Researcher: The target is a DUF2384 domain-containing protein from Alphaproteobacteria: MTVGSGEVAKVLGLGRNGPIESGLDLAEALEKGFPVAALDRVCRLIAPGDPAFRGHVIARATLARRKRQNRLTTEESERVERLARLWAFALDVWGDDEAARRFLSEPHPLLRGRRPLDVARTDVGAHTVEEILGRLKYGTAA

The starting design is a 75-residue minibinder: ERGREREREERRELAEEDFARIYQLEIELIRLQDRLDPARGSGDEAAVRELERQIDSVQQELKELIERLAEYRRQ

Predicted structure:
């Protein structure tokens, strides 16, 4: 078990009109599309000094259109949820924001020299990064 | 005075060493764990006990290093 849906929702800034406590609550929020602010929150946590990072999650031109609608699509929301989950777990493991950011942004030998954030662009890649974190936390892959 | 900058540089250097050691230890942990499943499957109980002891030792050092990194940030 990596992190609960409530912790992920907290990272995303969700739950103003009711708590997000279950995986079903989070899935329903995803289906409706996260507010654009959830992307901004995750980016500030993961890469506060890199203004280009957001464009790698959602293309700049697309984001301009989403800001007028103030909603992400379901697929864009899944990408943001994946990042929020990874951040929450990295912070839980490392216990320190800067150590978690360093882990996520620097080349890792178990990823063939790739950065965890680059590998986590796919769901399978994110799972691989979570195995690394789980091993550090629990001694076995999570 | 300049003591604060020197202290920050020293903490950063120690943190870099601890990150490098943590990554080495996780690689070692994987190698030990990769040997554990075959040892269990073959019924080699002595090998299982020794591997588990080594795994516990690596896990303890990992925990201590991660805690030390958190202390560096709190100053």
């Amino acid at each position: 078990m990596t992190v609960g849906s409530g912790e992920v929702a907290k990272v995303l800034g969700l739950g103003r009109n009711g708590p997000i406590e279950s995986g079903l609550d989070l899935a329903e929020a995803l289906e409706k599309g996260f507010p654009v602010a959830a992307l901004d929150r995750v980016c500030r946590l993961i890469a506060p000094g890199d203004p280009a990072f957001r464009g790698h999650v959602i293309a700049r031109a697309t984001l301009a259109r989403r800001k007028r609608q103030n909603r992400l699509t379901t697929e864009e929301s899944e990408r943001v949820e994946r990042l929020a989950r990874l951040w929450a777990f990295a912070l839980d493991v490392w216990g320190d924001d800067e150590a978690a950011r360093r882990f996520l942004s620097e080349p890792h030998p178990l990823l063939r020299g790739r950065r965890p954030l680059d590998v986590a662009r796919t769901d399978v890649g994110a799972h691989t990064v979570e195995e690394i974190l789980g091993r550090l936390k629990y001694g076995t892959a999570a | 005075e300049r003591g604060r900058e020197r202290e920050r540089e020293e903490r950063r250097e120690l943190a870099e060493e601890d990150f490098a050691r943590i990554y080495q230890l996780e690689i070692e942990l994987i190698r030990l764990q990769d040997r554990l499943d075959p040892a269990r499957g073959s019924g080699d109980e002595a090998a299982v006990r020794e591997l588990e002891r080594q795994i516990d030792s690596v896990q303890q050092e990992l925990k201590e290093l991660i805690e030390r990194l958190a202390e560096y940030r709190r100053q």

Where do they meet?

Modeller: On the binder's first helix, Phe19, Ile22 and Tyr23 gather around target Trp94, while Glu26 forms a salt bridge with target Arg135. The second helix reaches target Gly139, Leu136, Trp94 and Asp96. All structures and binding outcomes here are computed predictions, not measurements. Each mutant is compared with the reference, the best design so far.

Researcher: What does Leu29Tyr do, on the first helix?

Modeller: It ranks lower than the start. Leucine rests against target Arg135 and Gly139, whereas tyrosine keeps only Arg135. Binder Glu26 gains a hydrogen bond but loses packing, so the larger ring may disturb its neighbour.

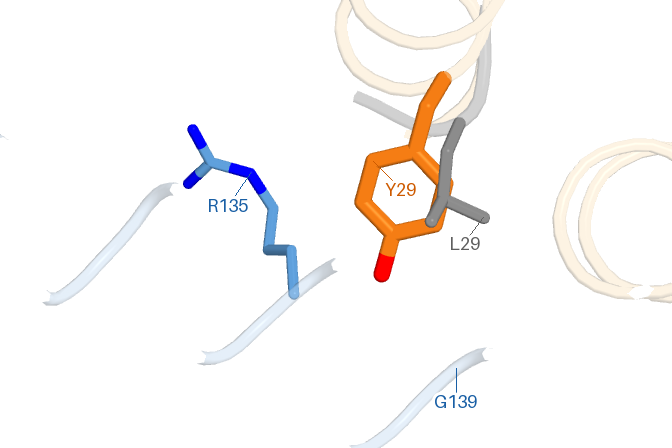
Leu29Tyr, with the old side chain gray, the new one orange, and target Arg135 and Gly139 blue. Throughout, dashed lines are the polar contacts of just the one model drawn; the text follows the consensus of the predictions, so the two can differ.

Researcher: And Phe19Arg with Glu26Tyr?

Modeller: That mutant ranks far worse. Phe19 lies against target Trp94, Ala99 and Arg102, and Glu26 pairs with target Arg135. Replacing both leaves no reliable placement for the binder, so contacts cannot tell us which mutation matters more.

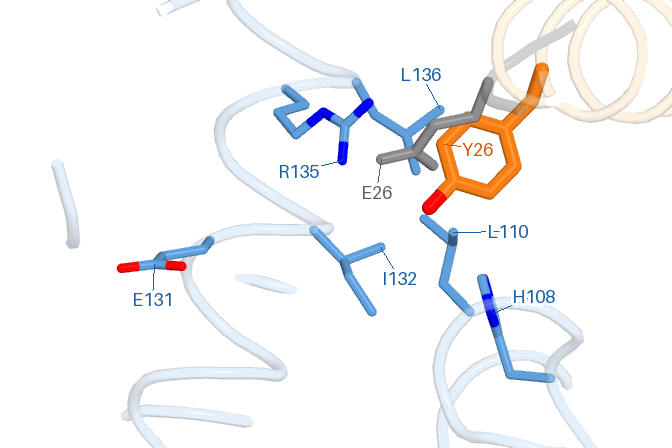
Glu26Tyr near target His108, Leu110, Ile132, Arg135 and Leu136.

Researcher: What about Ile27Met?

Modeller: The modelled interaction gets weaker. Both side chains touch target Pro109 and Leu110, so the direct contacts do not explain it, though binder Glu26 again trades packing for a hydrogen bond.

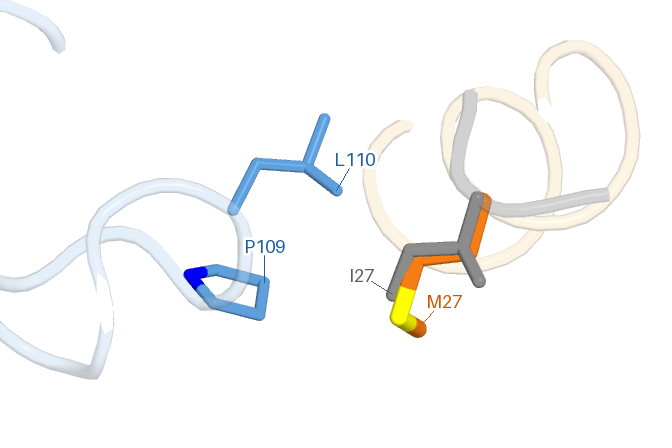
Ile27Met beside target Pro109 and Leu110.

Researcher: How does Gln59His fare, on the second helix?

Modeller: It ranks higher and becomes the reference. Glutamine hydrogen-bonds to the backbone of target Gly139. Histidine keeps that bond, adds others to the backbones of Leu136 and Lys137, and leans on Tyr138. Its polar ring seems to suit the exposed backbone where this target helix ends, even though binder Glu26 loses its salt bridge.

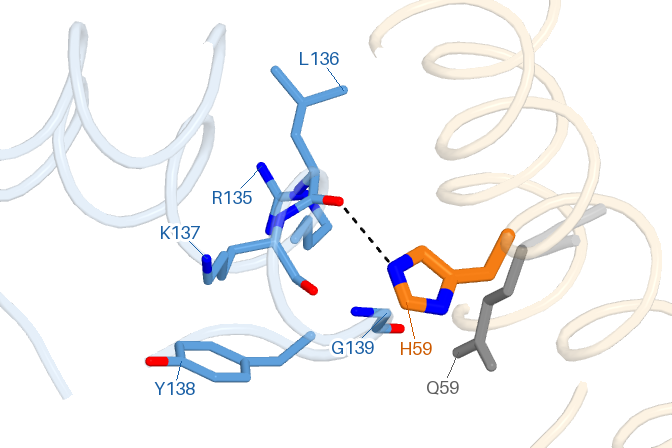
Gln59His with target Leu136, Lys137, Tyr138 and Gly139.

Researcher: With His59 in place, what of Phe19Gln and Tyr23Asp?

Modeller: Together they are predicted to be severely damaging. Gln19 hydrogen-bonds to target Arg102 but gives up Trp94 and Ala99. Tyr23 covers the target loop at His108 and Pro109, while the short, charged aspartate finds no lasting partner.

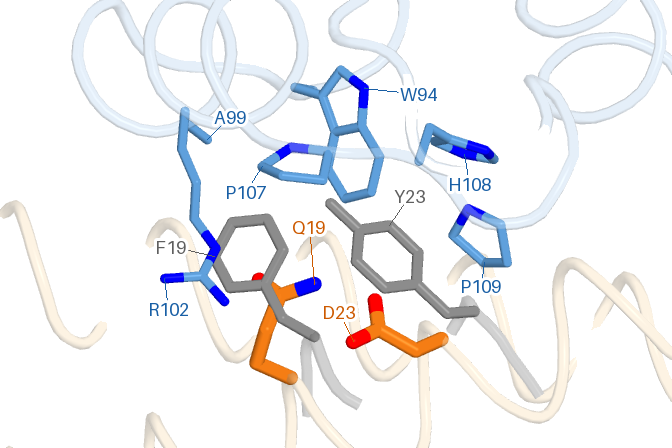
Phe19Gln and Tyr23Asp with target Trp94, Arg102, His108 and Pro109.

Researcher: Glu26Pro with Ile30Tyr?

Modeller: This ranks lower. Tyr30 adds target Ile132 to its contacts with Leu110 and Arg135, but Pro26 loses glutamate's hydrogen bond to target His108, and the binder shifts. Proline may also distort the helix.

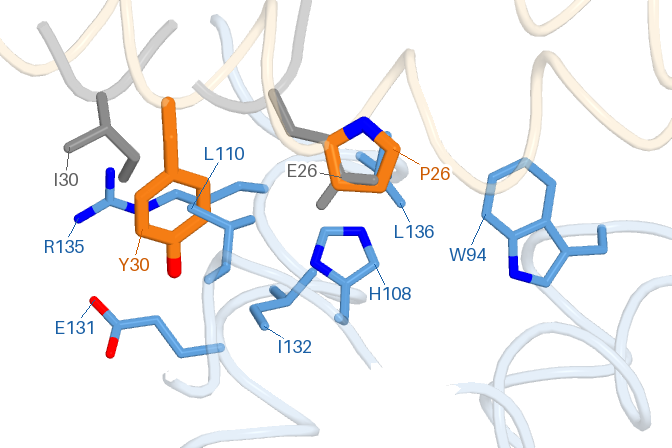
Glu26Pro and Ile30Tyr with target His108, Leu110, Ile132 and Arg135.

Researcher: What happens with Phe19Arg and Ile22Val?

Modeller: They are predicted to destabilize the complex. Arg19 puts a positive charge beside target Arg102 and leaves Trp94, which the shorter Val22 only grazes. Repulsion and reduced hydrophobic cover could both contribute.

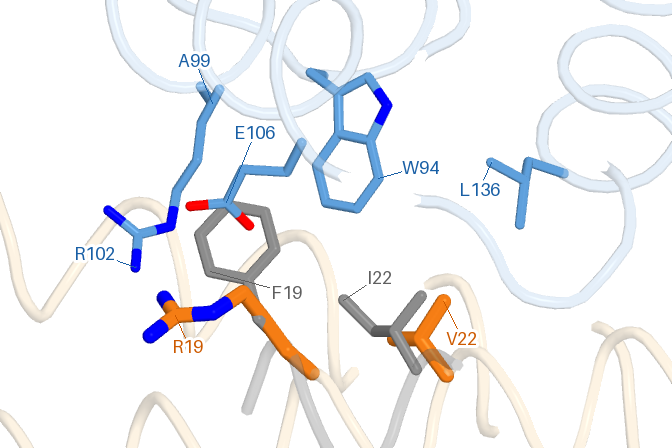
Phe19Arg and Ile22Val near target Trp94, Ala99 and Arg102.

Researcher: And Ile22Thr with Tyr23Gln?

Modeller: The pair ranks worse. Threonine still meets target Trp94. Gln23 bonds to the backbone of target Pro107 but lacks tyrosine's packing against His108 and Pro109, suggesting that a hydrogen bond may not replace the ring.

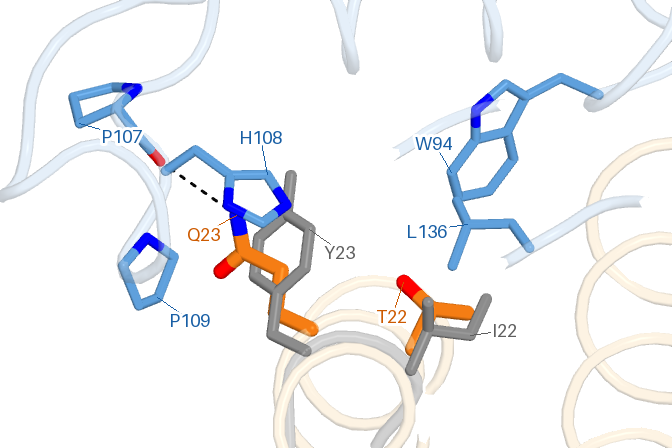
Tyr23Gln and Ile22Thr with target Trp94, Pro107, His108 and Pro109.

Researcher: How about Phe19Asp with Ala70Trp?

Modeller: It ranks far lower. One mutation puts a charge where a ring meets target Trp94; the other adds bulk where alanine skims target Trp94, Gly95 and Asp96. Either could be responsible, but no dependable binding arrangement emerges.

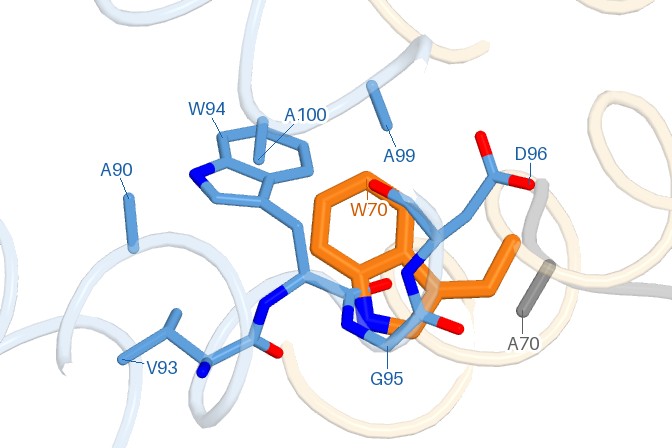
Ala70Trp laid onto the earlier design's pose, near target Trp94, Gly95 and Asp96.

Researcher: What does Arg73Tyr do?

Modeller: The modelled interaction gets much weaker. Arginine touches target Glu98 and forms a salt bridge with Asp96. Tyrosine instead meets target Trp94, Ala99, Arg102 and Phe103, with the binder docked differently. That is largely the patch binder Phe19 occupies, so the rings may compete.

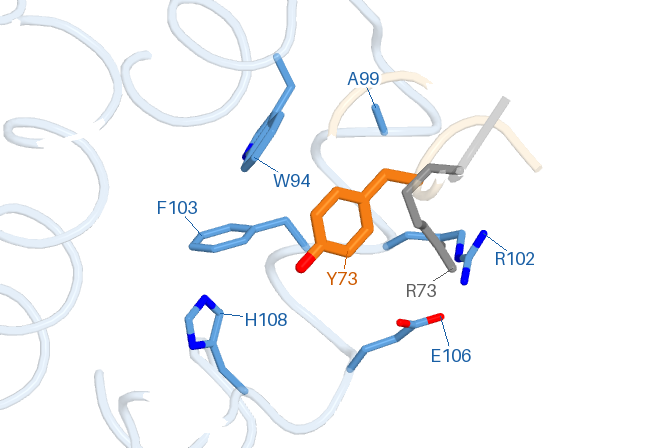
Arg73Tyr, with the old binder laid onto the new pose, near target Trp94, Ala99, Arg102 and Phe103.

Researcher: Leu29Thr together with His59Thr?

Modeller: That ranks far worse. Position 29 makes only glancing contact either way. Thr59 loses histidine's backbone hydrogen bonds and its contact with target Tyr138, probably because it is too short.

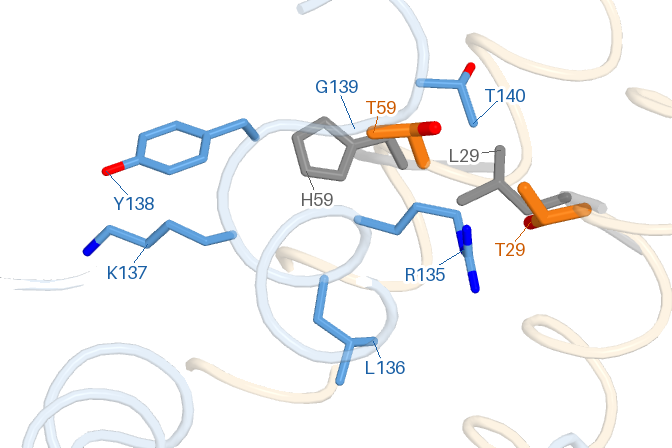
His59Thr and Leu29Thr beside the target stretch from Arg135 to Thr140.

Researcher: And Ile30Pro with Arg73Leu?

Modeller: They are predicted to be damaging. Pro30 keeps target Leu110 but loses Arg135, and may strain the helix. Leu73 touches target Asp96 and Ala99 but cannot form the salt bridge.

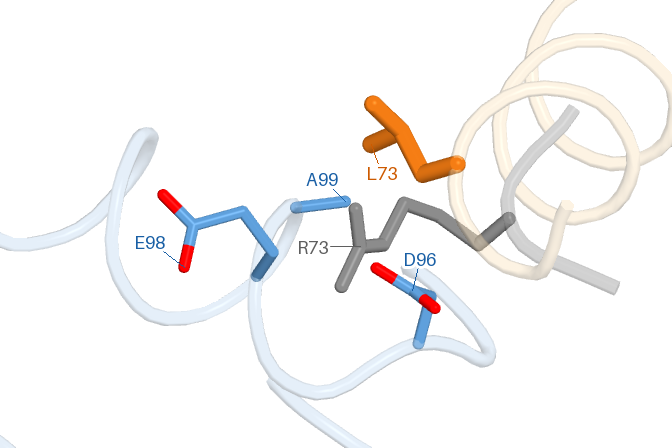
Arg73Leu with target Asp96, Glu98 and Ala99.

Researcher: What about Phe19Gln with Ser42Arg?

Modeller: This mutant ranks better, and both mutations join the reference. The contacts do not readily explain why: Gln19 merely brushes target Trp94, leaving Ala99 and Arg102, and position 42 has no steady partner before or after. Binder Tyr23 does gain a bond to the backbone of target Pro107. The result hints that Tyr23Asp is the costly partner in the earlier Phe19Gln mutant.

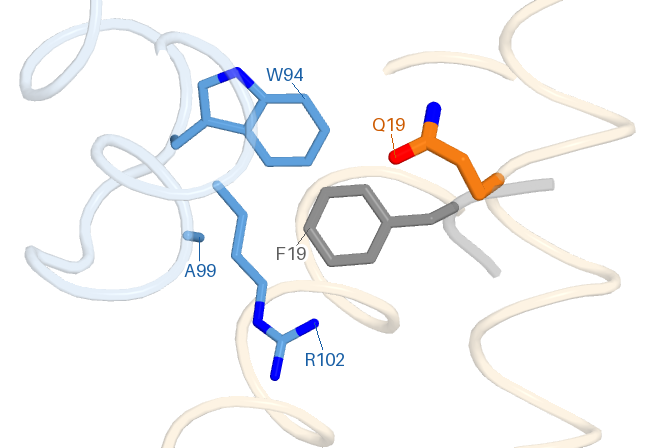
Phe19Gln near target Trp94, Ala99 and Arg102.

Researcher: How does Ala70Arg compare with that?

Modeller: It is predicted to be tolerated, ranking about the same, so Ala70 stays. Alanine hardly reaches the target, while arginine bonds to the backbones of Trp94 and Gly95 and pairs with Asp96. However, binder Arg74 loses its own salt bridge to Asp96, which may cancel the gain.

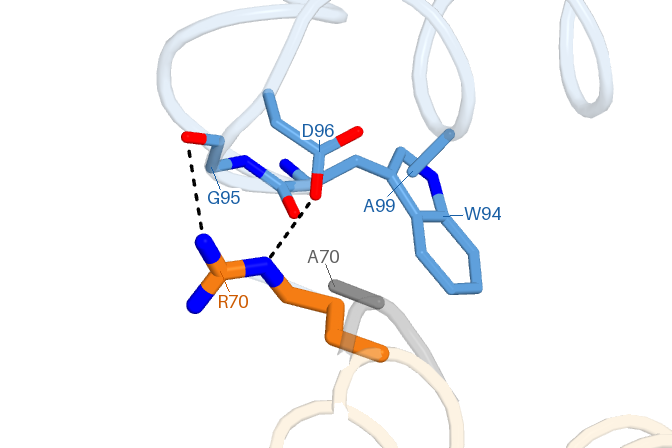
Ala70Arg with target Trp94, Gly95 and Asp96.

Researcher: And Leu62Val with Arg73Tyr?

Modeller: The pair is predicted to stabilize the complex and enters the reference. Valine keeps leucine's contact with target Leu136. Arg73 by now pairs with target Glu106 but sits near the like-charged Arg102; tyrosine hydrogen-bonds to that arginine and packs against it, Glu98 and Ala99. Removing Phe19 plausibly makes room for this ring, though Val62's share cannot be separated.

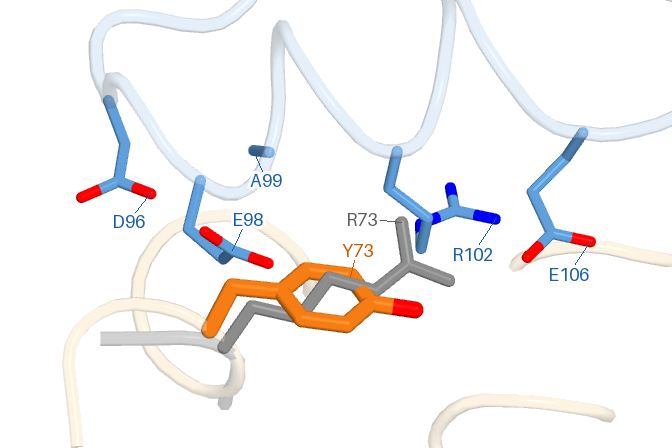
Arg73Tyr with target Glu98, Ala99, Arg102 and Glu106.

Researcher: What of His59Asn with Tyr73Ala?

Modeller: It ranks far lower. The mutations remove the rings that engage target Leu136 to Gly139 and the patch around target Arg102. The binder can no longer be placed with confidence, so their separate effects are unknown.

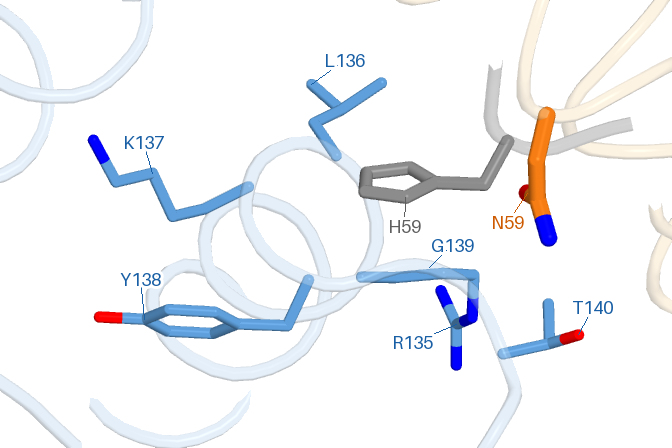
His59Asn beside the target stretch from Arg135 to Thr140.

Researcher: Which design is best overall?

Modeller: The one carrying Phe19Gln, Ser42Arg, Gln59His, Leu62Val and Arg73Tyr ranks far higher than the start, with a confidently predicted interface: ERGREREREERRELAEEDQARIYQLEIELIRLQDRLDPARGRGDEAAVRELERQIDSVHQEVKELIERLAEYYRQ

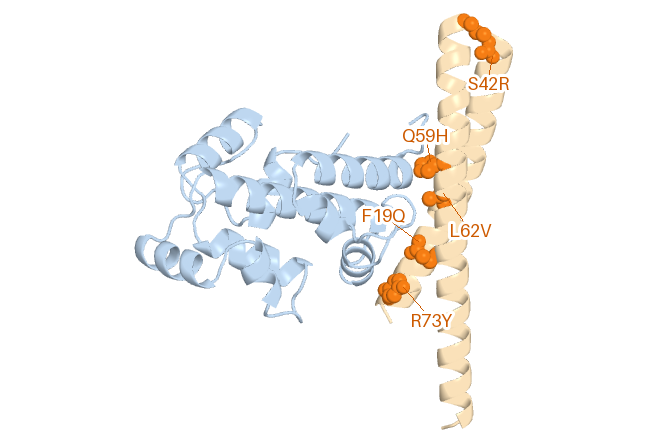
The final complex, with the target pale blue, the binder pale orange and the changed side chains as orange spheres.

Researcher: So what does this target want from a binder?

Modeller: The predictions favor histidine at binder position 59, bonding to the target backbone around Leu136 to Gly139, and tyrosine at 23, covering the target's Pro107 to Pro109 loop. Tyrosine at 73 suits target Ala99 and Arg102, apparently once Phe19 is out of the way.

The best design also keeps hydrophobic side chains at 62, 66 and 69 over target Leu136 and Trp94, and at 29 and 30 along target Arg135 and Leu110. Glu26 supplies a hydrogen bond to target His108, and Arg74 a salt bridge to target Asp96, where another arginine brings no predicted gain.

The predictions disfavor tyrosine at 29, methionine at 27, and aromatic rings at both 19 and 73. Less certainly, because these mutations come in pairs, they argue against a charge at 19, proline at 26 or 30, and smaller polar replacements for Tyr23 or His59.